# Fitting a nanobody to the helices and loops of ComEA

How does a binder hold a surface where aromatic rings, charged side chains and bare backbone lie side by side? Rings need nonpolar cover, while charges and backbone groups need polar partners to replace the water they lose. That is the problem posed by this site on the competence protein ComEA from Pseudomonadota. Every structure and outcome here is a computer prediction, with nothing measured at the bench.

The target sequence is: MLIPFLFSLLLSFSNISYADNEPNSSIQTSKAININSADAQTIAKALKGVGLKKAEAIVDYRERYGEFARLEELVAVKGIGKSTLSKNEHLLSLE

The starting nanobody is: EVQLVESGGRLVRTGGSLRLSCAASGFTFSLYRMGWFRQAPGKEREVVAAIGAGDGAPTHASFVKGRFTISRDNAKNTVYLQMNSLKPEDTAVYYCAAIVPPENPDDIPTPYWGQGTQVTVSS

Backbone model:
């Protein structure tokens, strides 16, 4: 599942951030927000142009219709258009 | 018009396997996210698995992960659910759906539903 996304996340070194010197113990941050598990408050705080009502719509959509397999699917959520998605894609992950 | 026709539901033993099929017509199948849902007596309909448009990646509900696999064949306009390691808790009517983004962005999605196929898992 999500081979292109997983590949991109793993192989692109999501910005290894030049942690070449750092032990892996500092990896608890730097990851994008997992849109399939984050709660509405976390989503609302992290994403530009996405307040609590839109974040709740994201959570409701994934609970009703299944988790997102591609970020492009977010445009089906009420109030989330292509512009909002484009602004936030770099902040999101599927896992 | 849009039609979704599920097939393959039947009685099987615990631990058994079953493959459901959903034949779609009346729309450009490859453009839409598809899903399998189920409804047990007295319960709300719940998503089992979904698969994105095109050659889209699948997702599965946690309660079926590792046991069920959704797939699609765009050349045959068909979505499948391979169900393995079946449990009595999997007994339900299974529905295929096309999950269509709303034309008006202020609306919520409205799925097109099939008629359902009964799966019964005996102990």
């Amino acid at each position: 599942m999500l081979i292109p996304f997983l590949f991109s996340l793993l192989l692109s070194f999501s910005n290894i951030s030049y942690a070449d010197n750092e032990p892996n113990s500092s990896i608890q941050t730097s990851k994008a927000i997992n849109i399939n598990s984050a709660d509405a408050q976390t989503i609302a705080k992290a994403l530009k142009g996405v307040g609590l009502k839109k974040a709740e719509a994201i959570v409701d959509y994934r609970e009703r219709y299944g988790e997102f397999a591609r970020l492009e699917e977010l445009v089906a959520v009420k109030g989330i258009g292509k512009s909002t998605l484009s602004k936030n894609e770099h902040l999101l992950s599927l896992e | 018009e849009v039609q979704l026709v599920e097939s393959g539901g039947r009685l099987v033993r615990t631990g058994g396997s079953l493959r459901l099929s959903c034949a779609a017509s009346g729309f450009t199948f490859s453009l839409y996210r598809m899903g399998w849902f189920r409804q047990a007596p007295g319960k709300e309909r719940e998503v089992v698995a979904a698969i994105g448009a095109g050659d889209g990646a699948p997702t599965h509900a946690s309660f079926v992960k590792g046991r069920f696999t959704i797939s699609r064949d765009n050349a045959k306009n068909t979505v499948y659910l391979q169900m393995n390691s079946l449990k009595p808790e999997d007994t339900a009517v299974y529905y295929c759906a096309a999950i269509v983004p709303p034309e008006n962005p202020d609306d919520i999605p409205t799925p097109y539903w099939g008629q359902g196929t009964q799966v019964t898992v005996s102990s």

Numbering runs sequentially along each chain and follows no antibody scheme. The nanobody meets the site with its binding loops, CDR1, CDR2 and CDR3, while its framework residues F37 and V47 lean against the target's Y65. All edits are made in the binder, and each variant is compared with the incumbent, the best design so far.

## Around the target's tyrosines

Binder P111, in CDR3, rests against the target's Y65. What happens when P111->F offers that tyrosine an aromatic neighbor? Predicted affinity falls. The variant has no reliably modelled pose, so its contacts are unknown, though proline's compact ring may simply fit this spot better.

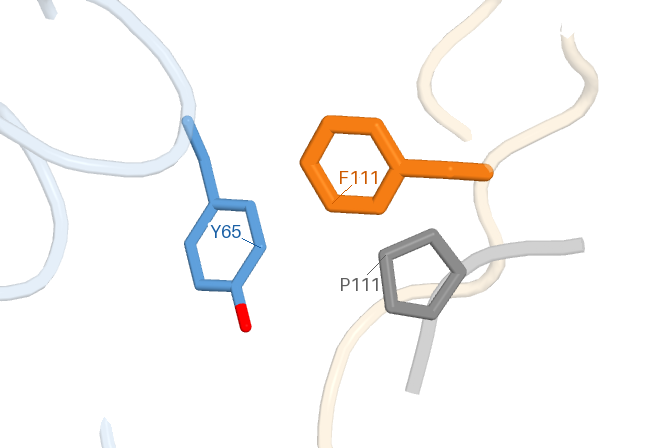
P111->F beside the target's Y65, with the old side chain in gray, the new one in orange and target residues in blue. Each close-up shows one of several predicted models, with close polar atoms joined by dashes; some don't hold up in repeat predictions, and the text doesn't count them.

And if the same contact with target Y65 goes to a ring bearing a hydroxyl, through P111->Y? The variant comes out behind in the prediction, with its placement uncertain. A possible hydrogen bond apparently does not make up for the proline.

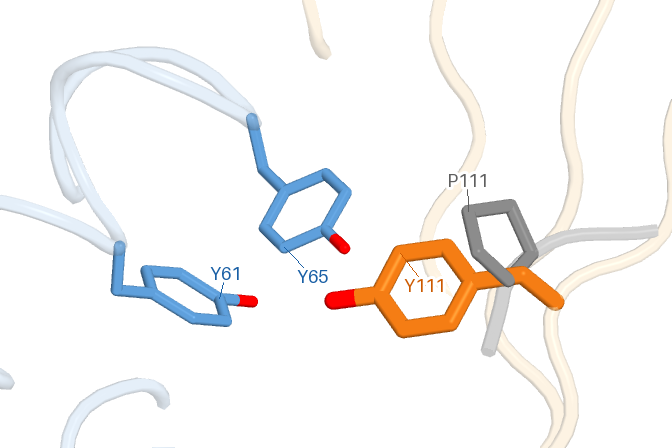
P111->Y laid onto the incumbent's pose, with the target's Y61 and Y65.

Nearby, binder P109 touches the target's Y61 and Y65, and its backbone hydrogen-bonds to the latter. How does the broad ring of P109->W fare? Computed binding goes down. No dependable complex emerges, perhaps because tryptophan needs more room than the tyrosines leave.

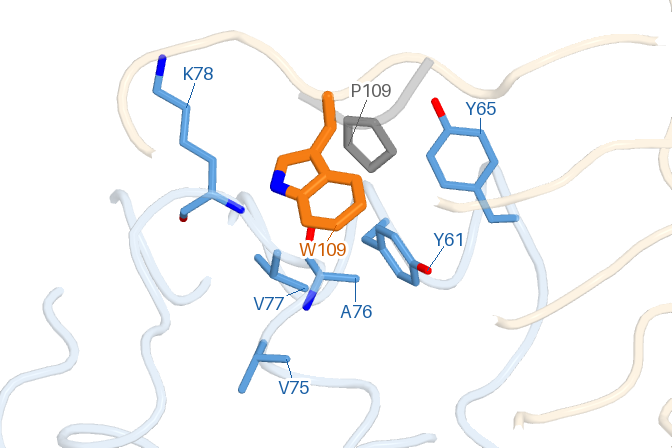
P109->W among the target's Y61, Y65 and V75 through K78.

In CDR1, binder R33 forms a salt bridge with target E73 and hydrogen-bonds to target Y61 and the backbone of Y65, G66 and E67. What comes of changing both it and the proline beside the tyrosines, in R33->N + P109->L? The pair is computed to be unfavorable, and the pose is unresolved. Asparagine lacks arginine's reach and charge, but either edit could be responsible.

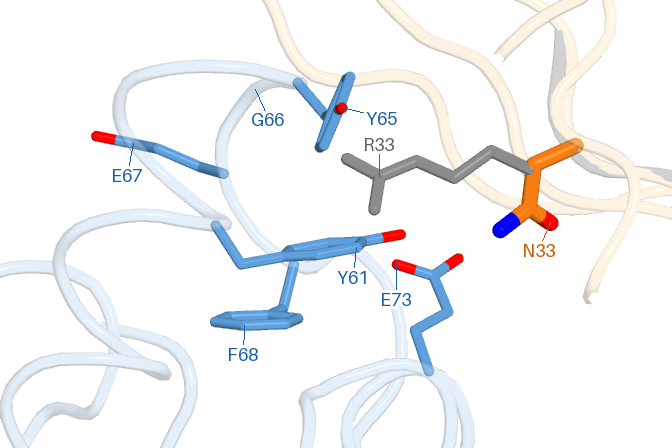
R33->N overlaid on the incumbent's pose, near the target's Y61, Y65 through F68, and E73.

Would a small polar group, from P111->N, suit the place where proline meets target Y65? The edit is predicted to diminish binding and yields no trustworthy geometry. Since an amide and aromatic rings all trail proline, the explanation probably goes beyond bulk to the way proline restrains the backbone.

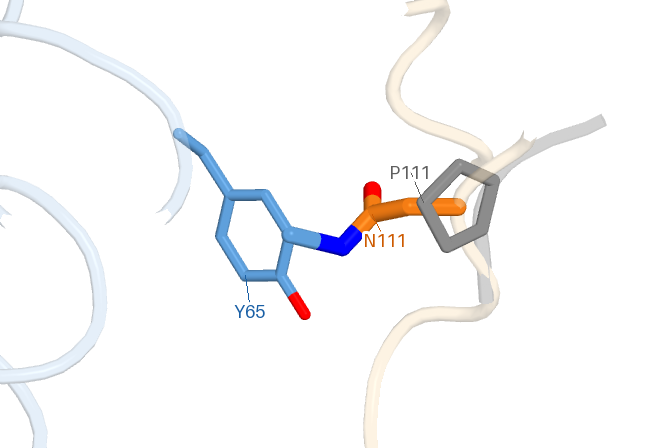
P111->N next to the target's Y65.

Binder I99, in CDR3, also lies against target Y65. Does it matter if I99->V trims away a single carbon? It does: predicted affinity drops. The nanobody cannot be placed with confidence, so we can only infer that isoleucine's extra length helps fill the space beside the ring.

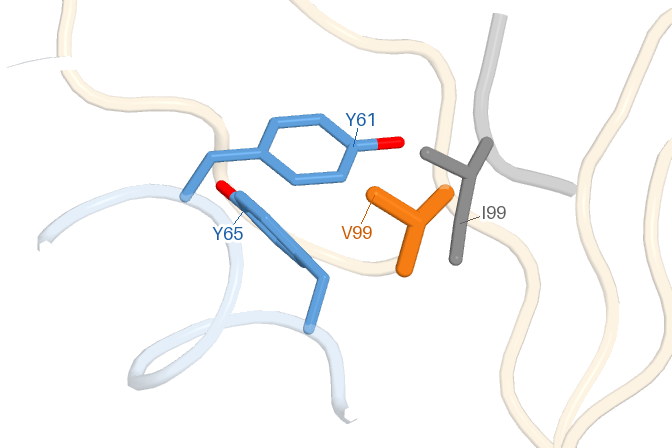
I99->V with the target's Y61 and Y65.

## Near the target's R70, E73 and K78

Binder G52 in CDR2 only grazes target E73, and binder D106 in CDR3 just brushes target K78. What does G52->H + D106->V do to these light contacts? This variant comes out behind in the prediction, without a settled pose. Histidine may crowd the surface, or valine may forfeit an attraction to the lysine; the two effects cannot be separated here.

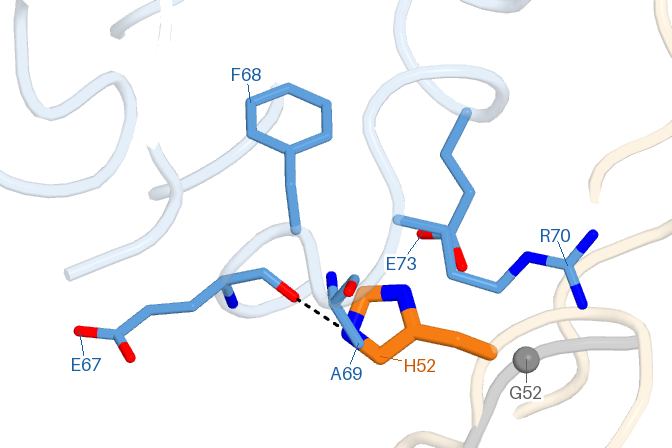
G52->H beside the target's E67 through R70 and E73.

Can tyrosine, through R33->Y, take over arginine's bonds to the target's Y61, E73 and loop backbone? The swap is computed to be unfavorable. No clear arrangement is predicted, and a neutral hydroxyl seems a poor substitute for a charged group that donates hydrogen bonds in several directions.

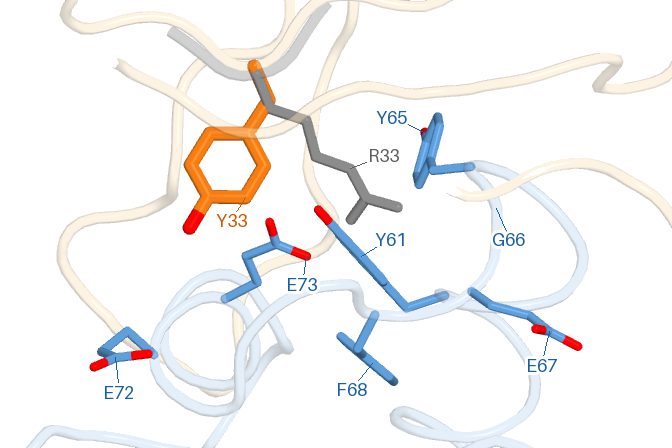
R33->Y laid onto the incumbent's pose, with target residues including Y61, Y65, E67 and E73.

Binder P58, in CDR2, has no consistent contact with the target, while binder D106 skims target K78. Where does P58->T + D106->Y leave us? Computed binding goes down, and the modelled placement is doubtful. Such sparse contacts do not explain the result.

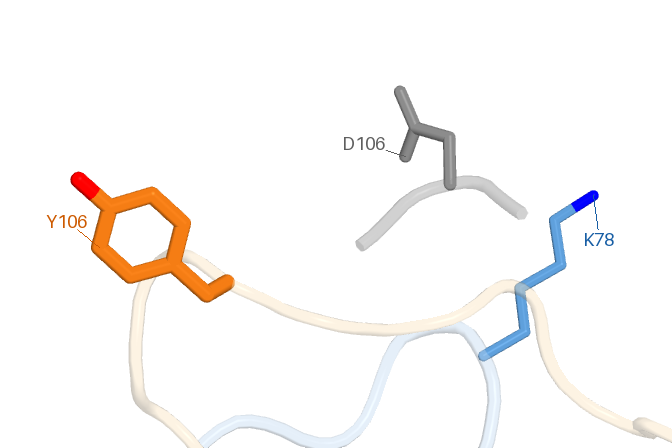
D106->Y overlaid on the incumbent's pose, near the target's K78.

Within CDR2, G52 lightly touches target E73, and binder D55 does the same to target R70. What about G52->A + D55->Q? Predicted affinity rises sharply, and this variant replaces the starting design as the incumbent. Binder A52 now nestles against target R70, whereas Q55 finds no lasting partner. The new methyl group may fill a gap or steady the loop, although this pair alone cannot assign the credit.

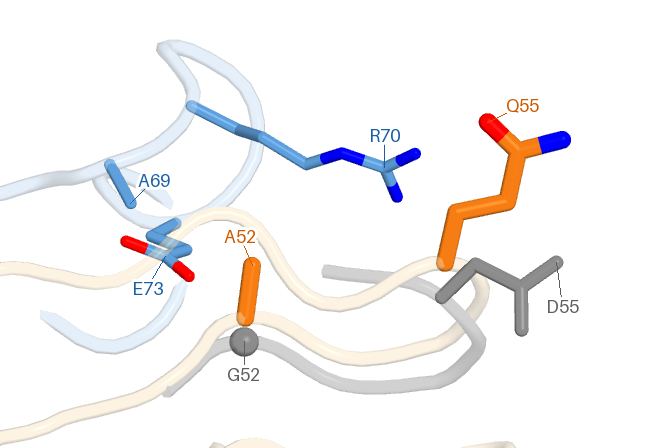
G52->A + D55->Q with the target's A69, R70 and E73.

Suppose Q55->D returns that unengaged glutamine to aspartate while binder A52 stays: what changes? Computed binding holds about level, with D55 again just reaching target R70. This variant differs from the start only by alanine, so the earlier gain can be traced to G52->A. The incumbent keeps A52 and Q55.

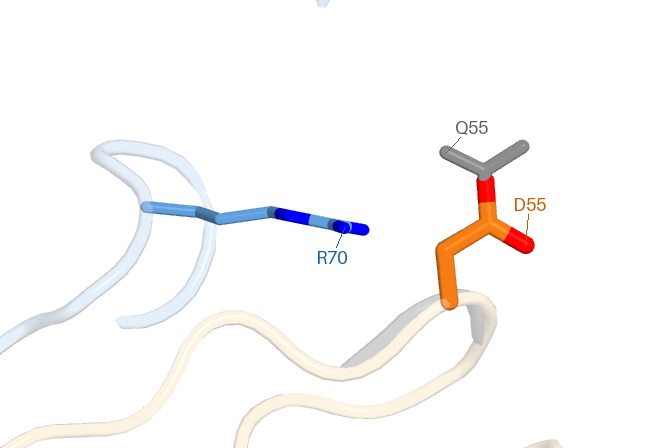
Q55->D near the target's R70, with the incumbent laid onto the variant's pose.

In this incumbent, binder R33 still pairs with target E73 and bonds to the backbone of target Y65, G66 and E67. How does R33->N fare by itself? Predicted affinity falls steeply, and no credible pose remains. A short, neutral amide presumably cannot span both the carboxylate and the backbone.

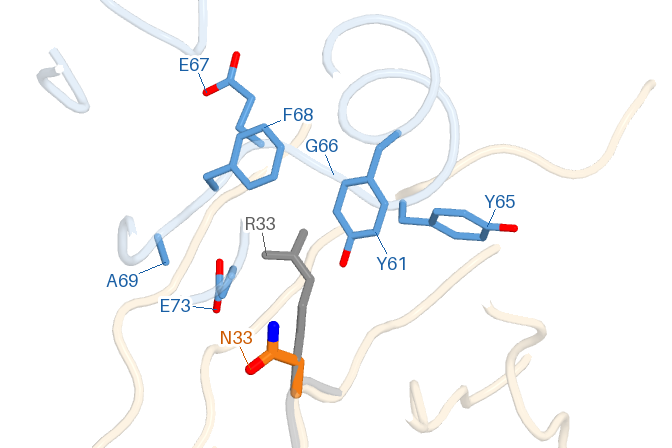
R33->N laid onto the incumbent's pose, with the target's Y61, Y65 through A69, and E73.

## Along CDR3

Binder I99 now contacts both Y61 and Y65 of the target, and binder P101 sits against target A76. What follows from I99->R + P101->L? The variant comes out far behind in the prediction, its position undetermined. Burying a charge beside the rings could be costly, as could loosening the loop by removing a proline, but neither edit is tested alone.

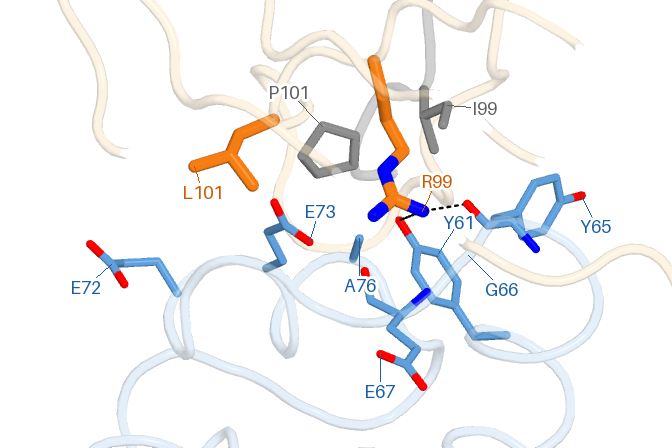
I99->R + P101->L among target residues including Y61, Y65, E73 and A76.

Binder I108 lies alongside the target's K78. What if I108->E trades its hydrocarbon for an acid? The edit is predicted to boost binding, and E108 joins A52 and Q55 in a new incumbent. Glutamate keeps the contact with the lysine and adds a salt bridge, while binder P105 gains a contact with target G81. Lysine is a nonpolar stalk with a positive tip, and glutamate probably serves both parts.

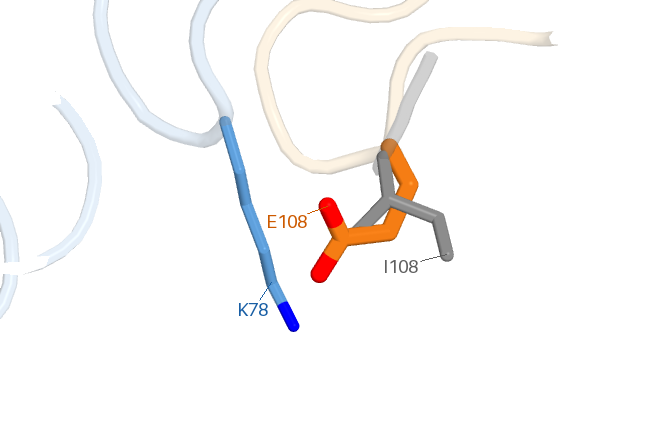
I108->E beside the target's K78.

## The target's Y65 and the loop beyond it

Binder T59, in CDR2, hydrogen-bonds to the backbone of target E67 and touches both that residue and target A69, while binder P111 covers target Y65. How does T59->H + P111->D compare? Computed binding goes down a long way. H59 bonds to target E67 and D111 to target Y65, yet position 59 no longer reaches target A69. Binder R33 also loses its bond to target Y61, present in the incumbent, and binder P109 comes away from target Y65. The new hydrogen bonds seem to cost more in surrounding fit than they return.

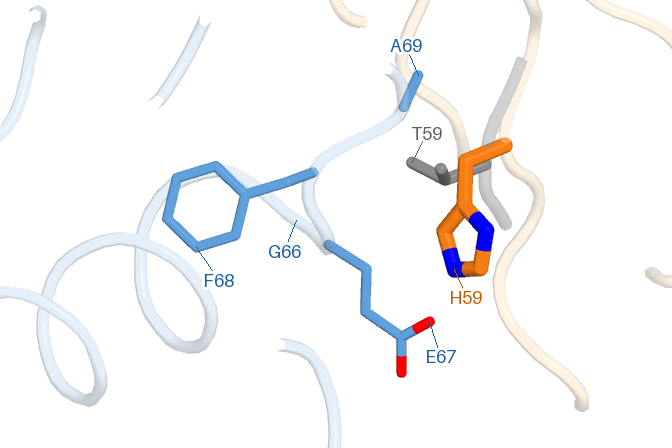
T59->H with the target's G66 through A69.

Consider R33->Y + P109->W, which replaces the partner of target E73 and a proline lying against target Y61 and Y65. What do these aromatics do together in the present incumbent? They are computed to be strongly unfavorable, leaving no well-defined complex. Each also trailed the starting design when made singly, so both plausibly contribute.

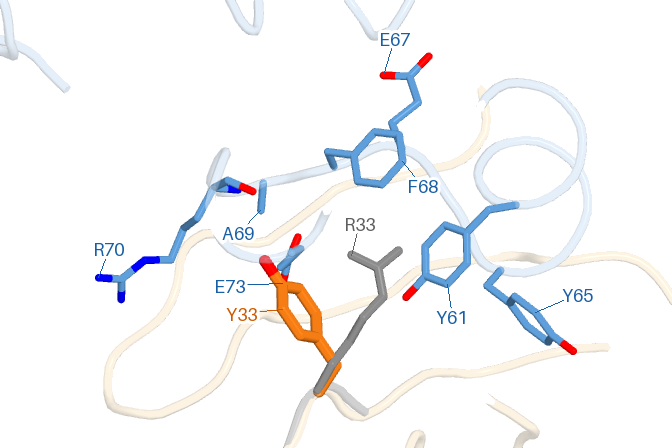
R33->Y overlaid on the incumbent's pose, near the target's Y61, Y65, E67 through R70, and E73.

Tryptophan, like arginine, has a flat group that can donate a hydrogen bond. Can R33->W engage the target's Y61, E73 and loop backbone in its place? Predicted affinity plunges, and the binding geometry is unclear. Asparagine, tyrosine and tryptophan differ widely in size, which suggests that what they all miss is arginine's charge and spread of donors.

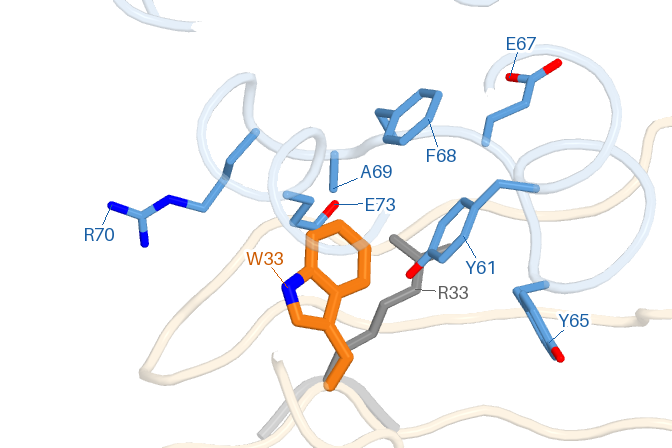
R33->W laid onto the incumbent's pose, with target residues including Y61, Y65, E67 and E73.

## Beside the target's A76 and R70

Binder P102, in CDR3, rests on the target's small A76. What does the larger ring of P102->F bring? It is predicted to diminish binding greatly. F102 meets target E72 instead, while binder V100 picks up target A76 and binder P105 picks up target V75. Meanwhile, binder I99 loses target Y61, binder P101 loses target A76, and the backbone hydrogen bond between binder P105 and target G79 disappears. The loop appears to shift to accommodate phenylalanine, at the expense of its wider fit.

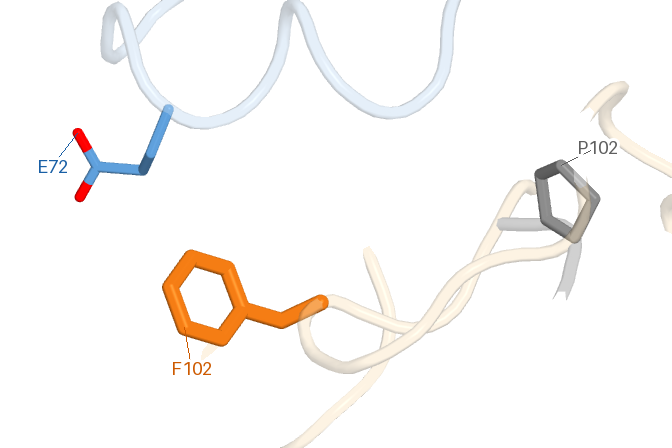
P102->F beside the target's E72, with the incumbent laid onto the variant's pose.

With binder A52 against target R70 and binder P102 against target A76, what is the effect of more hydrocarbon at both, in A52->M + P102->L? The variant lands far behind in the prediction, with no convincing pose. Methionine may overfill a space that suits alanine, and leucine may relax CDR3, but their shares are unknown.

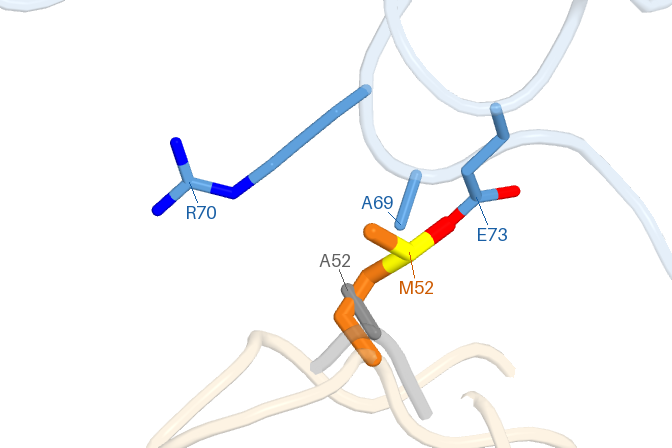
A52->M with the target's A69, R70 and E73.

## The whole interface

The best design overall carries G52->A + D55->Q + I108->E. It comes out far ahead of the start in the prediction, and its interface is modelled with confidence.

Its sequence is: EVQLVESGGRLVRTGGSLRLSCAASGFTFSLYRMGWFRQAPGKEREVVAAIAAGQGAPTHASFVKGRFTISRDNAKNTVYLQMNSLKPEDTAVYYCAAIVPPENPDDEPTPYWGQGTQVTVSS

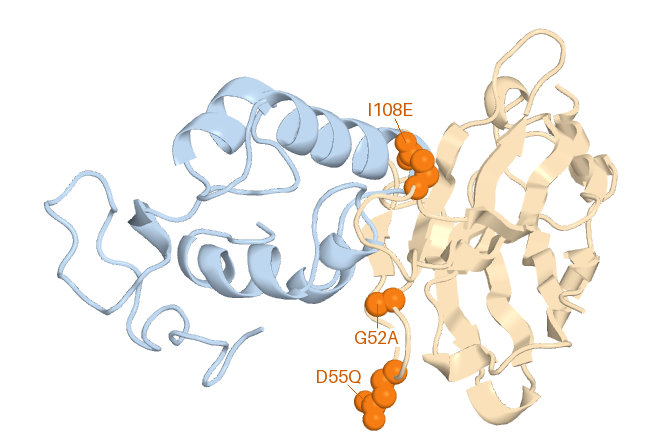
The final complex, with the target in pale blue, the binder in pale orange and side chains that differ from the start as orange spheres.

So what does this target want from a binder? The predictions favor arginine at binder position 33, where it joins target E73, Y61 and the loop backbone. Around the target's Y65 they favor a close nonpolar cover from binder F37, V47, I99, P109 and P111. The preferred design also keeps binder T59 on the backbone of target E67, binder P101 and P102 on target A76, and binder P105 beside target G79 and G81.

Near the target's basic residues, the predictions favor a small alanine at binder position 52 against target R70, and a glutamate at 108 for target K78. Position 55 accepts glutamine or aspartate about equally. They argue against replacing the binder's R33, shortening I99, or exchanging the prolines at 102, 109 and 111. Bulk at 52 also looks risky, though that evidence comes only from paired edits.